# Mutations in an antibody Fv modelled against a Nitrosotalea N-acetyltransferase domain-containing protein

Target sequence: MRISYDINSNVKSSELAALFKNSGIRRPTNMGRIGKMITNSNLIISARKNGKLVGILRALSDFSYACYVSDLAVDRKYQDKGIGKELVKLVRKALGGNVMILLLSSKEADAFYPHVGFEKAENAWRLPRKK

Starting Fv: VH: EVQLQESGPSLVKPSQTLSLTCSVTGDSSLSVHWNWIRKFPGNKLEYMGYIFGEEFPHYNPSLKSRISITRDTSKNQYYLQLNSVTTEDTATYYCARLIGRDYKDYWGQGTTLTVSS VL: DVLMTQTPLSLPVSLGDQASISCRSSQSLLDDKGNSLLEWYLQKPGQSPKLLIYKASNRASGVPDRFSGSGSGTDFTLKISRVEAEDLGVYYCFQSYQRPRTFGAGTKLELK

Modelled complex:
């Protein structure tokens, strides 16, 4: 199985919406809102098989100190094939060792992130979305 | 001002590996693609690939089995290797930072490399 | 791969002529924001390529207003309203929409 990984390539809102649905990640379905998420993210790693978007890591970073990974999603048909682990490895390769990488995990992913090298951050604070 | 400069040999024999260096001044950004492009005799241009960040390369599929792009951030240099060259790899090779958020691009002067026995 | 077809491949002109160069892509270059990710370059003899137009219609810094780009999606045109001697060289269209990024074959603008 050959997966092509690319960084900051063009990603359409329609294909990202389909990936969110097909991965089970809870994200907006409105195309305009997804378009803003893509446009305003400066670090997007895509995973494609035969041109089809099968995985994504979407993040915001200053490329110097910090990175927040907002989405890490893999199509259900392609889960457990190492794509999520590779996306994490590639974001570290893109950023280098001086950048902290932060995310919020779902309950379903609690076992995955320690397996790929994340540790819990006990000092995090969140101001929730109001809607 | 951003400046790019290619360096390396001007002649390589068939079946050998082509190796070129791009030295960059005025920009050490990890948040941009650092590219290699070549121009063949007859003026055809081919995009070869990039390196992003410290070690994220991406290659034109037509070259994937032969090409390697790497970077040394401490020297602010990035490199092209092309294996198993033939006379069809004779070209002028450019390193470039293509248009980004500043709406500018920057090219090296180019280095002509001939593959000949 | 996105095929970029330029016409003509050679364009003989007299100084002061209007020149028009066409570029057609095998797939749409239009992004979600309505931008066509198409650039025009000029390469003069002995020089590196220089960016003339980005996103199909925007002149790069320092490019004279006699250069204009138009078109959207798959069909694009570069026009030079009055050709000057400094405009001679090879013109390339370039798409940055899909990987690998690809160039047209070039159009050589030359004196009759």
């Amino acid at each position: 199985m050959r997966i092509s990984y690319d960084i900051n390539s063009n990603v359409k809102s329609s294909e990202l919406a389909a990936l969110f649905k097909n991965s089970g990640i809870r994200r907006p379905t409105n195309m305009g809102r997804i378009g803003k998420m893509i446009t305003n993210s400066n670090l997007i790693i895509s995973a494609r098989k035969n041109g089809k978007l099968v995985g994504i890591l979407r993040a915001l970073s200053d490329f110097s100190y910090a990175c927040y990974v907002s989405d890490l999603a893999v199509d259900r048909k392609y889960q457990d094939k190492g794509i999520g682990k590779e996306l994490v490895k590639l974001v570290r390769k893109a950023l280098g060792g001086n950048v902290m990488i932060l995310l919020l995990s779902s309950k379903e992913a609690d076992a995955f992130y320690p397996h790929v090298g994340f540790e819990k951050a006990e000092n995090a604070w969140r101001l929730p979305r109001k809607k | 001002e951003v400046q790019l400069q290619e360096s390396g040999p001007s002649l390589v024999k068939p079946s050998q590996t082509l190796s070129l260096t791009c030295s960059v001044t005025g920009d050490s950004s990890l948040s941009v693609h650092w590219n290699w492009i070549r121009k063949f005799p007859g003026n055809k241009l081919e995009y070869m690939g990039y390196i992003f960040g410290e070690e994220f390369p991406h290659y034109n599929p037509s070259l994937k089995s032969r090409i390697s792009i790497t970077r040394d951030t401490s020297k602010n240099q990035y490199y092209l290797q092309l294996n198993s060259v033939t006379t069809e790899d004779t070209a002028t090779y450019y390193c470039a930072r293509l248009i980004g958020r500043d709406y500018k691009d920057y090219w090296g002067q180019g280095t002509t490399l001939t593959v000949s026995s | 791969d996105v095929l970029m077809t330029q016409t003509p491949l050679s364009l003989p002109v007299s100084l002061g002529d209007q020149a028009s160069i066409s570029c057609r892509s095998s797939q749409s270059l239009l992004d979600d924001k309505g931008n066509s990710l198409l650039e025009w370059y000029l390469q003069k003899p002995g020089q590196s390529p220089k960016l003339l137009i980005y996103k199909a219609s925007n002149r790069a810094s320092g490019v004279p207003d006699r250069f204009s780009g138009s078109g959207s999606g798959t069909d694009f045109t570069l026009k030079i309203s009055r050709v000057e001697a400094e405009d001679l060289g090879v013109y390339y269209c370039f798409q940055s929409y899909q990987r690998p990024r690809t160039f047209g074959a070039g159009t050589k603008l030359e004196l009759k």

The site on this Nitrosotalea protein combines a strand (Ser4 to Ile7), the following residues through Ser13, and a hydrophobic patch where Ile7 joins Ile45, Phe63, Leu90 and Ala94. The heavy chain covers the strand and patch, while the light chain mainly meets Asp6 to Ser13.

Antibody residues carry H: or L: for the heavy or light chain and are numbered sequentially along each; target residues have no prefix. All structures and binding outcomes here are computed predictions, not measurements. Each variant is compared with the template, the best design so far.

## L:tyrosine 97 to glycine

With glycine here, predicted affinity is about unchanged. The tyrosine's contact with Asn10 and hydrogen bond to Lys12 disappear, but backbone hydrogen bonds from L:Gly97 and L:Leu30 to Asn10 may compensate. The starting Fv remains the template.

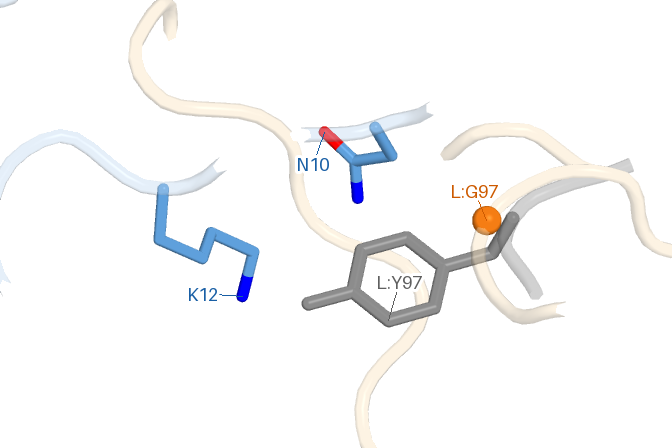
L:tyrosine 97 to glycine near Asn10 and Lys12, with the old residue gray, the new orange and the target blue. The close-ups each come from a single predicted structure, whose polar contacts are dashed; only those that persist from model to model count as bonds in the text.

## H:serine 31 to threonine, H:glutamate 54 to leucine, L:aspartate 31 to asparagine

This variant ranks far worse. H:Thr31 still meets Phe63, and H:Leu54 adds contact with Leu95 and a backbone hydrogen bond to Ala94. However, L:Asn31 loses a marginal contact with Asn10, and H:His58 no longer hydrogen-bonds to Asp6. These changes do not clearly explain so large a loss.

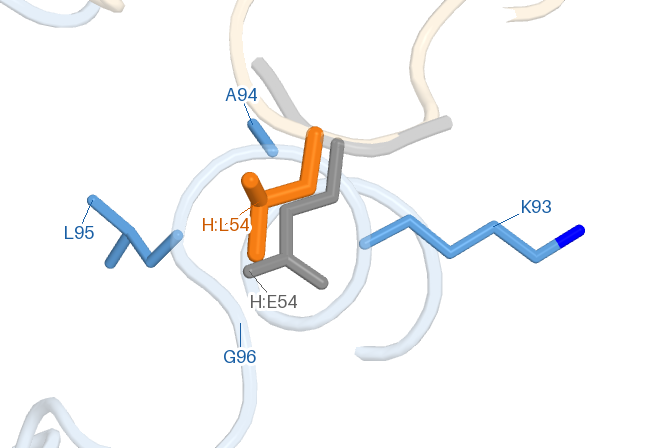
H:glutamate 54 to leucine beside Lys93 to Gly96.

## H:tyrosine 50, H:phenylalanine 56 and L:tyrosine 97, each to leucine

Predicted affinity falls sharply, and no reliable binding pose emerges. In the template, H:Tyr50 hydrogen-bonds to Asp6 and Ile7, H:Phe56 nestles among Ile7, Ile45, Leu90 and Ala94, and L:Tyr97 rests against Asn10. All three rings go together, so their effects cannot be separated.

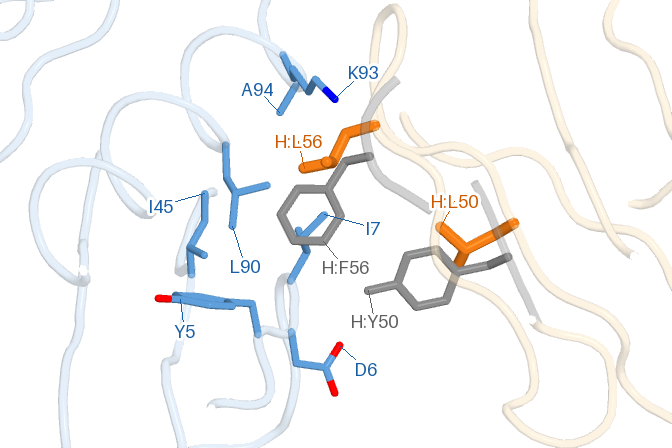
H:phenylalanine 56 and H:tyrosine 50, each to leucine, near Asp6, Ile7 and Leu90.

## H:phenylalanine 56 to isoleucine

This mutation alone brings a large predicted loss, leaving the pose uncertain. Isoleucine is hydrophobic but smaller and branched near the backbone, so it probably cannot bridge the strand and the Leu90 helix as the ring does.

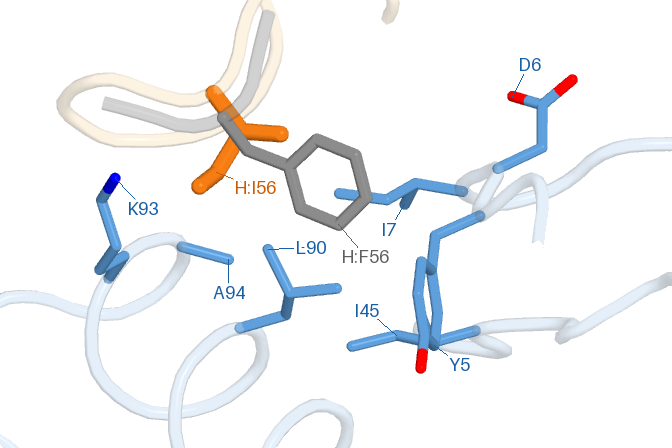
H:phenylalanine 56 to isoleucine among Ile7, Ile45, Leu90 and Ala94.

## H:phenylalanine 52 to lysine

The lysine variant underperforms severely in silico and cannot be placed reliably. H:Phe52 lies against Ile7, Phe63 and Ala94, a nonpolar surface where burying a charge is probably costly.

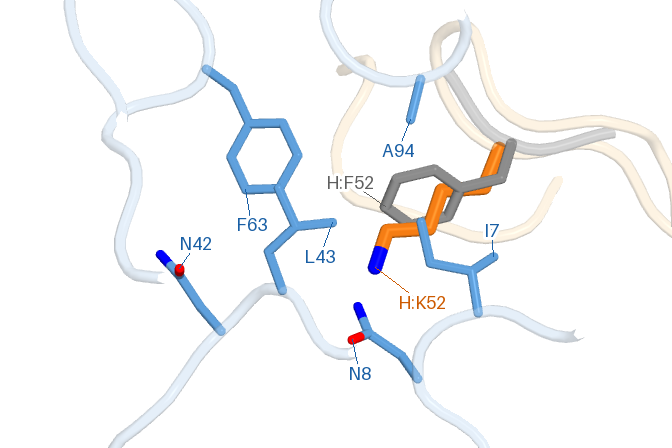
H:phenylalanine 52 to lysine, overlaid on the template's pose near Ile7, Phe63 and Ala94.

## H:tyrosine 50 to leucine, H:glutamate 54 to proline, L:tyrosine 97 to phenylalanine

Predicted affinity is lower. H:Pro54 reaches Leu95, but H:Leu50 loses the hydrogen bonds to Asp6 and Ile7, and L:Phe97 the one to Lys12. H:His33 also releases the Ile7 backbone. The lost polar contacts plausibly outweigh the added packing.

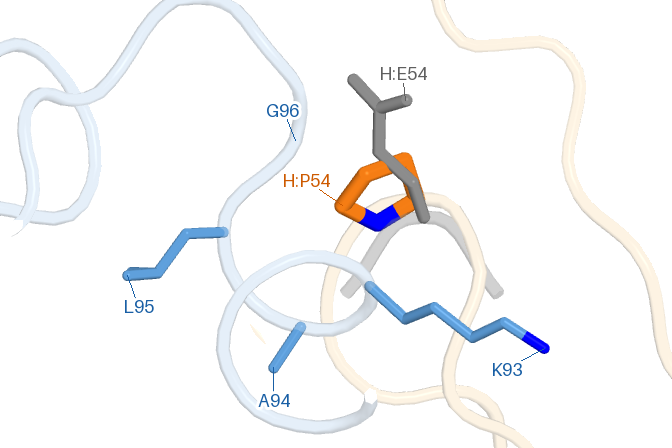
H:glutamate 54 to proline beside Lys93 to Gly96.

## H:serine 31 to aspartate, H:histidine 58 to tyrosine, H:tyrosine 103 to threonine

The combination ranks about level with the template and is not kept. H:Asp31 maintains contact with Phe63, and neither residue at H:103 steadily engages the target. H:Tyr58 gives up the Asp6 hydrogen bond and only grazes Tyr5, suggesting that this bond is dispensable.

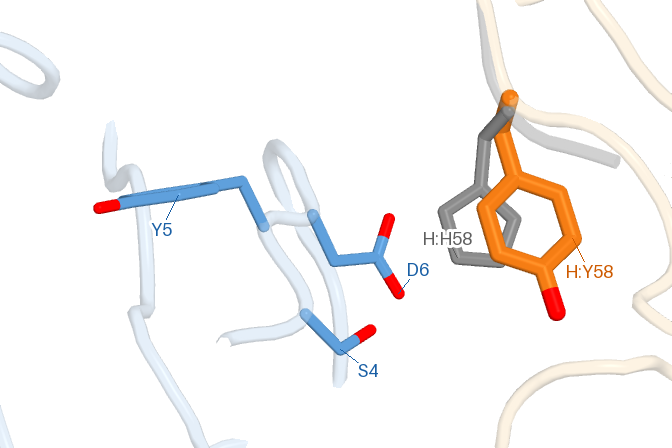
H:histidine 58 to tyrosine near Ser4, Tyr5 and Asp6.

## H:glutamate 54 to tyrosine

Predicted affinity rises, and this variant becomes the template. Where glutamate touches only Gly96, tyrosine also covers Leu95 and forms a backbone-to-backbone hydrogen bond with Ala94. The ring may settle the loop against the end of the helix. Leucine makes similar contacts in an earlier, losing variant, where accompanying mutations obscure its effect.

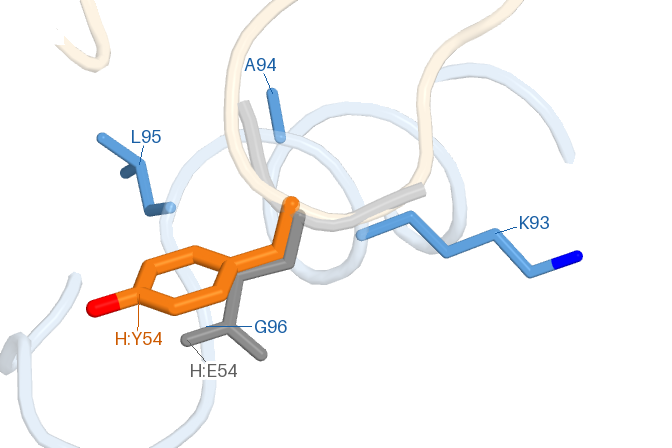
H:glutamate 54 to tyrosine beside Lys93 to Gly96.

## H:glutamate 55 to aspartate, L:leucine 37 to arginine, L:arginine 99 to tyrosine

The ranking hardly moves, and the template stands. H:Asp55 preserves the backbone bond to Lys93, and L:Arg37, like the leucine, only brushes Asn10. L:Tyr99 still lies against Asp6 and Ser9 without the arginine's salt bridge to Asp6, which therefore appears nonessential.

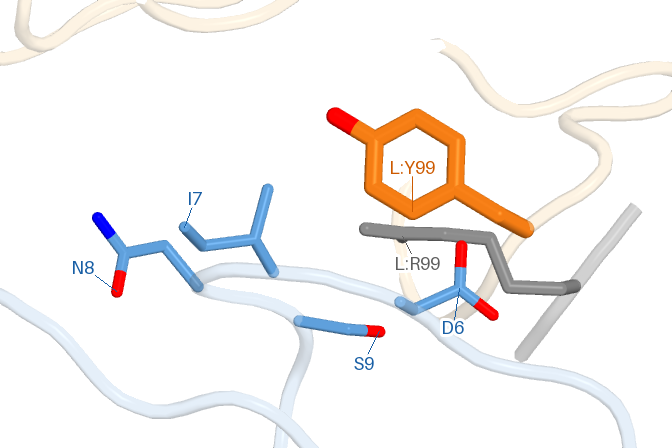
L:arginine 99 to tyrosine beside Asp6 to Ser9.

## H:tyrosine 50 to lysine, H:phenylalanine 56 to leucine, L:aspartate 32 to threonine

Together these rank far worse, with no dependable pose. They replace two rings that contact the strand and an aspartate that hydrogen-bonds to Ser13. Losing H:Phe56 could suffice, judging from the isoleucine variant, but is not isolated here.

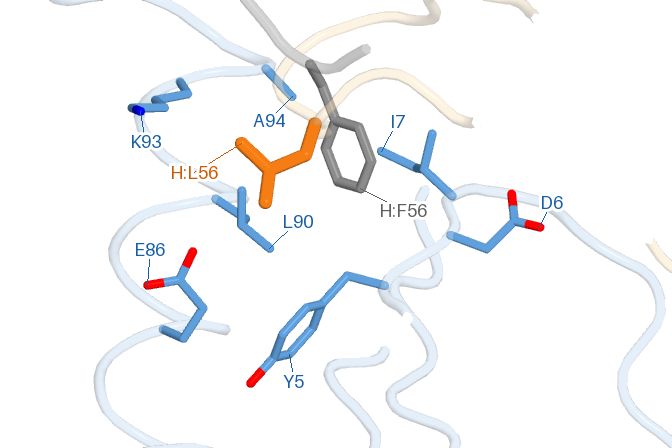
H:phenylalanine 56 to leucine, overlaid on the template's pose near Ile7, Leu90 and Ala94.

## H:tyrosine 50 to phenylalanine, H:phenylalanine 56 to leucine, H:histidine 58 to proline

A large predicted loss follows, and the complex is too uncertain to assign contacts. H:Phe50 and H:Pro58 lack the groups that hydrogen-bond to Asp6, while H:Leu56 offers the hydrophobic patch less surface. Any of these may contribute.

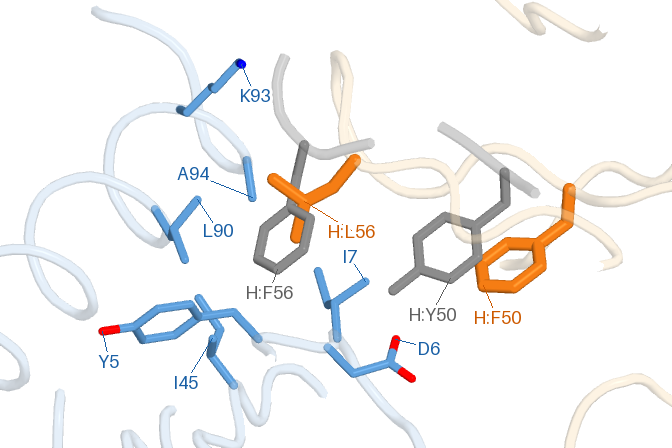
H:phenylalanine 56 to leucine and H:tyrosine 50 to phenylalanine near Asp6, Ile7 and Leu90.

## H:phenylalanine 52 to isoleucine

With isoleucine, predicted affinity is much lower and the pose is unresolved. Since both a charged and a nonpolar replacement fare badly, the surface around Ile7 and Phe63 probably favors the ring's size and flat shape.

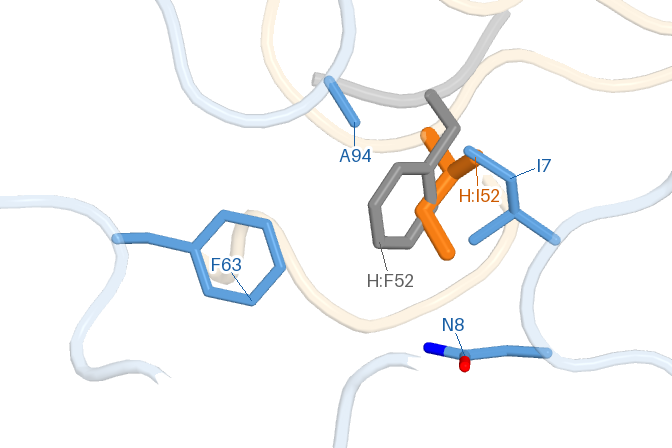
H:phenylalanine 52 to isoleucine near Ile7, Asn8, Phe63 and Ala94.

## H:histidine 33 to lysine

This variant underperforms by a wide margin in silico. Lysine keeps the hydrogen bond to the Ile7 backbone and adds packing there, while L:Arg99 loses contact with Ser9. The contacts explain little, but repulsion between H:Lys33 and L:Arg99, both near the same stretch of target, is possible.

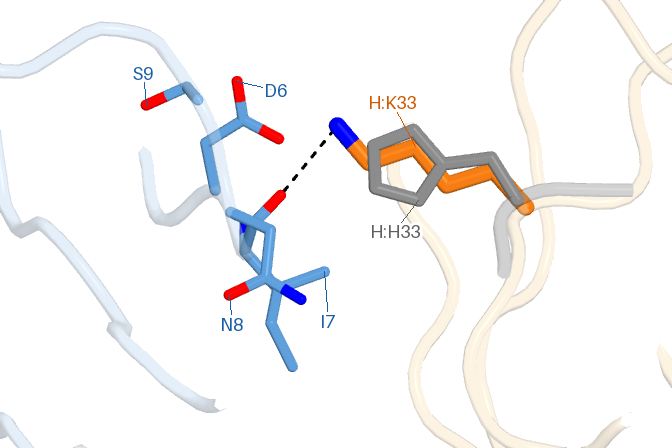
H:histidine 33 to lysine beside Asp6 to Ser9.

## L:aspartate 31 to asparagine

Predicted affinity holds steady, and the mutation is not retained. Either side chain merely skims Asn10, so the charge seems to matter little.

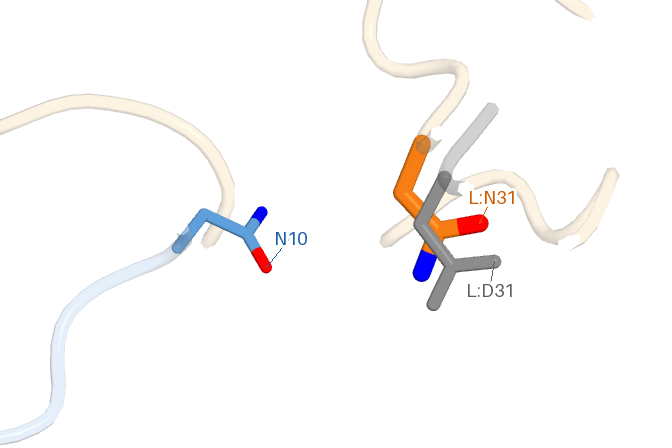
L:aspartate 31 to asparagine near Asn10.

## H:histidine 33 to lysine, H:histidine 58 to tyrosine, L:arginine 99 to serine

This combination outperforms the template in silico and replaces it. H:Lys33 engages Ile7 as it does when introduced alone, and H:Tyr58 trades the Asp6 hydrogen bond for glancing contact along the strand. L:Ser99 hydrogen-bonds to Asp6 in place of the salt bridge. Lys12 switches its hydrogen bond from L:Tyr97 to the L:Leu30 backbone.

The effect of H:Lys33 thus depends on its company. Removing L:Arg99 may relieve crowding or repulsion around the lysine, although a contribution from H:Tyr58 cannot be excluded.

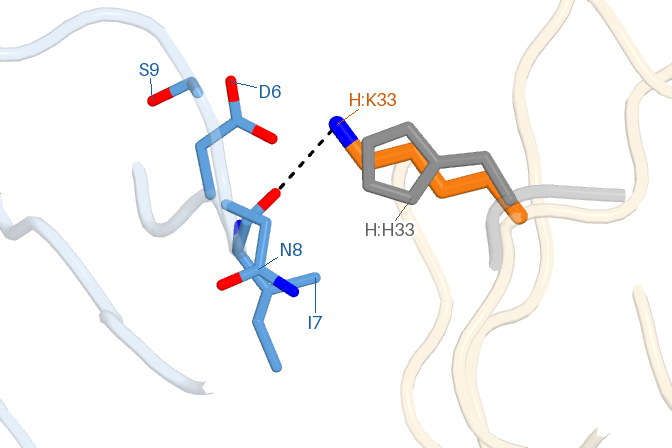
H:histidine 33 to lysine with Asp6, Ile7, Asn8 and Ser9.

## H:serine 31 to asparagine

There is no clear predicted gain or loss, so serine stays. Asparagine rests against Phe63 as serine, threonine and aspartate do, suggesting an undemanding contact.

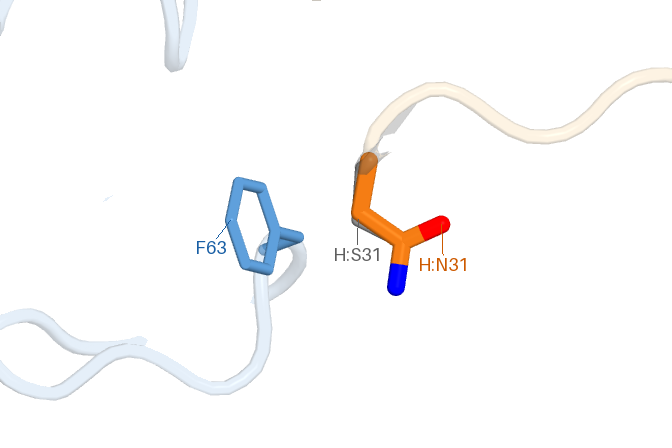
H:serine 31 to asparagine beside Phe63.

## H:glycine 53 to tyrosine

Predicted affinity falls steeply, and no trustworthy pose remains. The glycine sits just within reach of Ala94, between H:Phe52 and H:Tyr54. A bulky side chain probably collides with the target or distorts this loop.

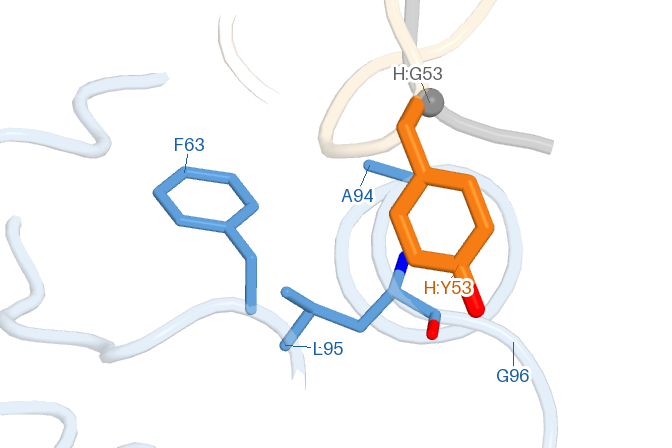
H:glycine 53 to tyrosine, overlaid on the template's pose near Phe63 and Ala94 to Gly96.

## The final design and what the predictions favor

The best design carries H:glutamate 54 to tyrosine, H:histidine 33 to lysine, H:histidine 58 to tyrosine and L:arginine 99 to serine. It ranks far better than the starting Fv, with a confidently modelled interface.

Final Fv: VH: EVQLQESGPSLVKPSQTLSLTCSVTGDSSLSVKWNWIRKFPGNKLEYMGYIFGYEFPYYNPSLKSRISITRDTSKNQYYLQLNSVTTEDTATYYCARLIGRDYKDYWGQGTTLTVSS VL: DVLMTQTPLSLPVSLGDQASISCRSSQSLLDDKGNSLLEWYLQKPGQSPKLLIYKASNRASGVPDRFSGSGSGTDFTLKISRVEAEDLGVYYCFQSYQSPRTFGAGTKLELK

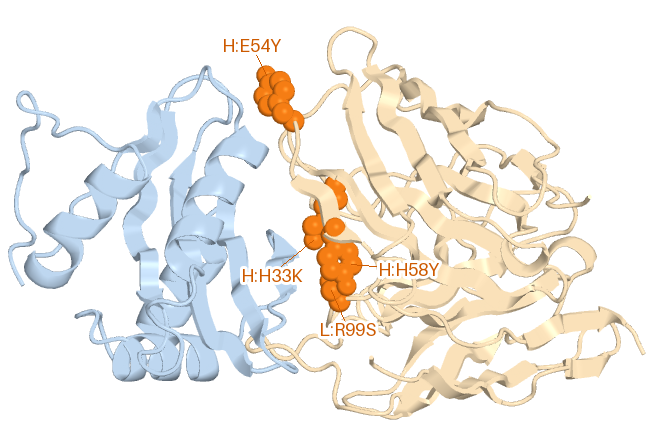
The final complex, with the target pale blue, the Fv pale orange and the mutated side chains as orange spheres.

The predictions favor an aromatic CDR-H2 loop: phenylalanines at H:52 and H:56 for the patch around Ile7 and Ala94, tyrosine at H:54 over Leu95 and Gly96, and glycine at H:53. Along the strand, they favor hydrogen-bonding partners for Asp6 and the Ile7 backbone, supplied by H:Tyr50, H:Lys33 and L:Ser99, although support for these comes only from combined mutations. H:31, L:31 and L:97 appear more tolerant.

They disfavor replacing either phenylalanine with an aliphatic or charged side chain, adding bulk at H:53, and introducing H:Lys33 without the accompanying mutations at L:99 and H:58.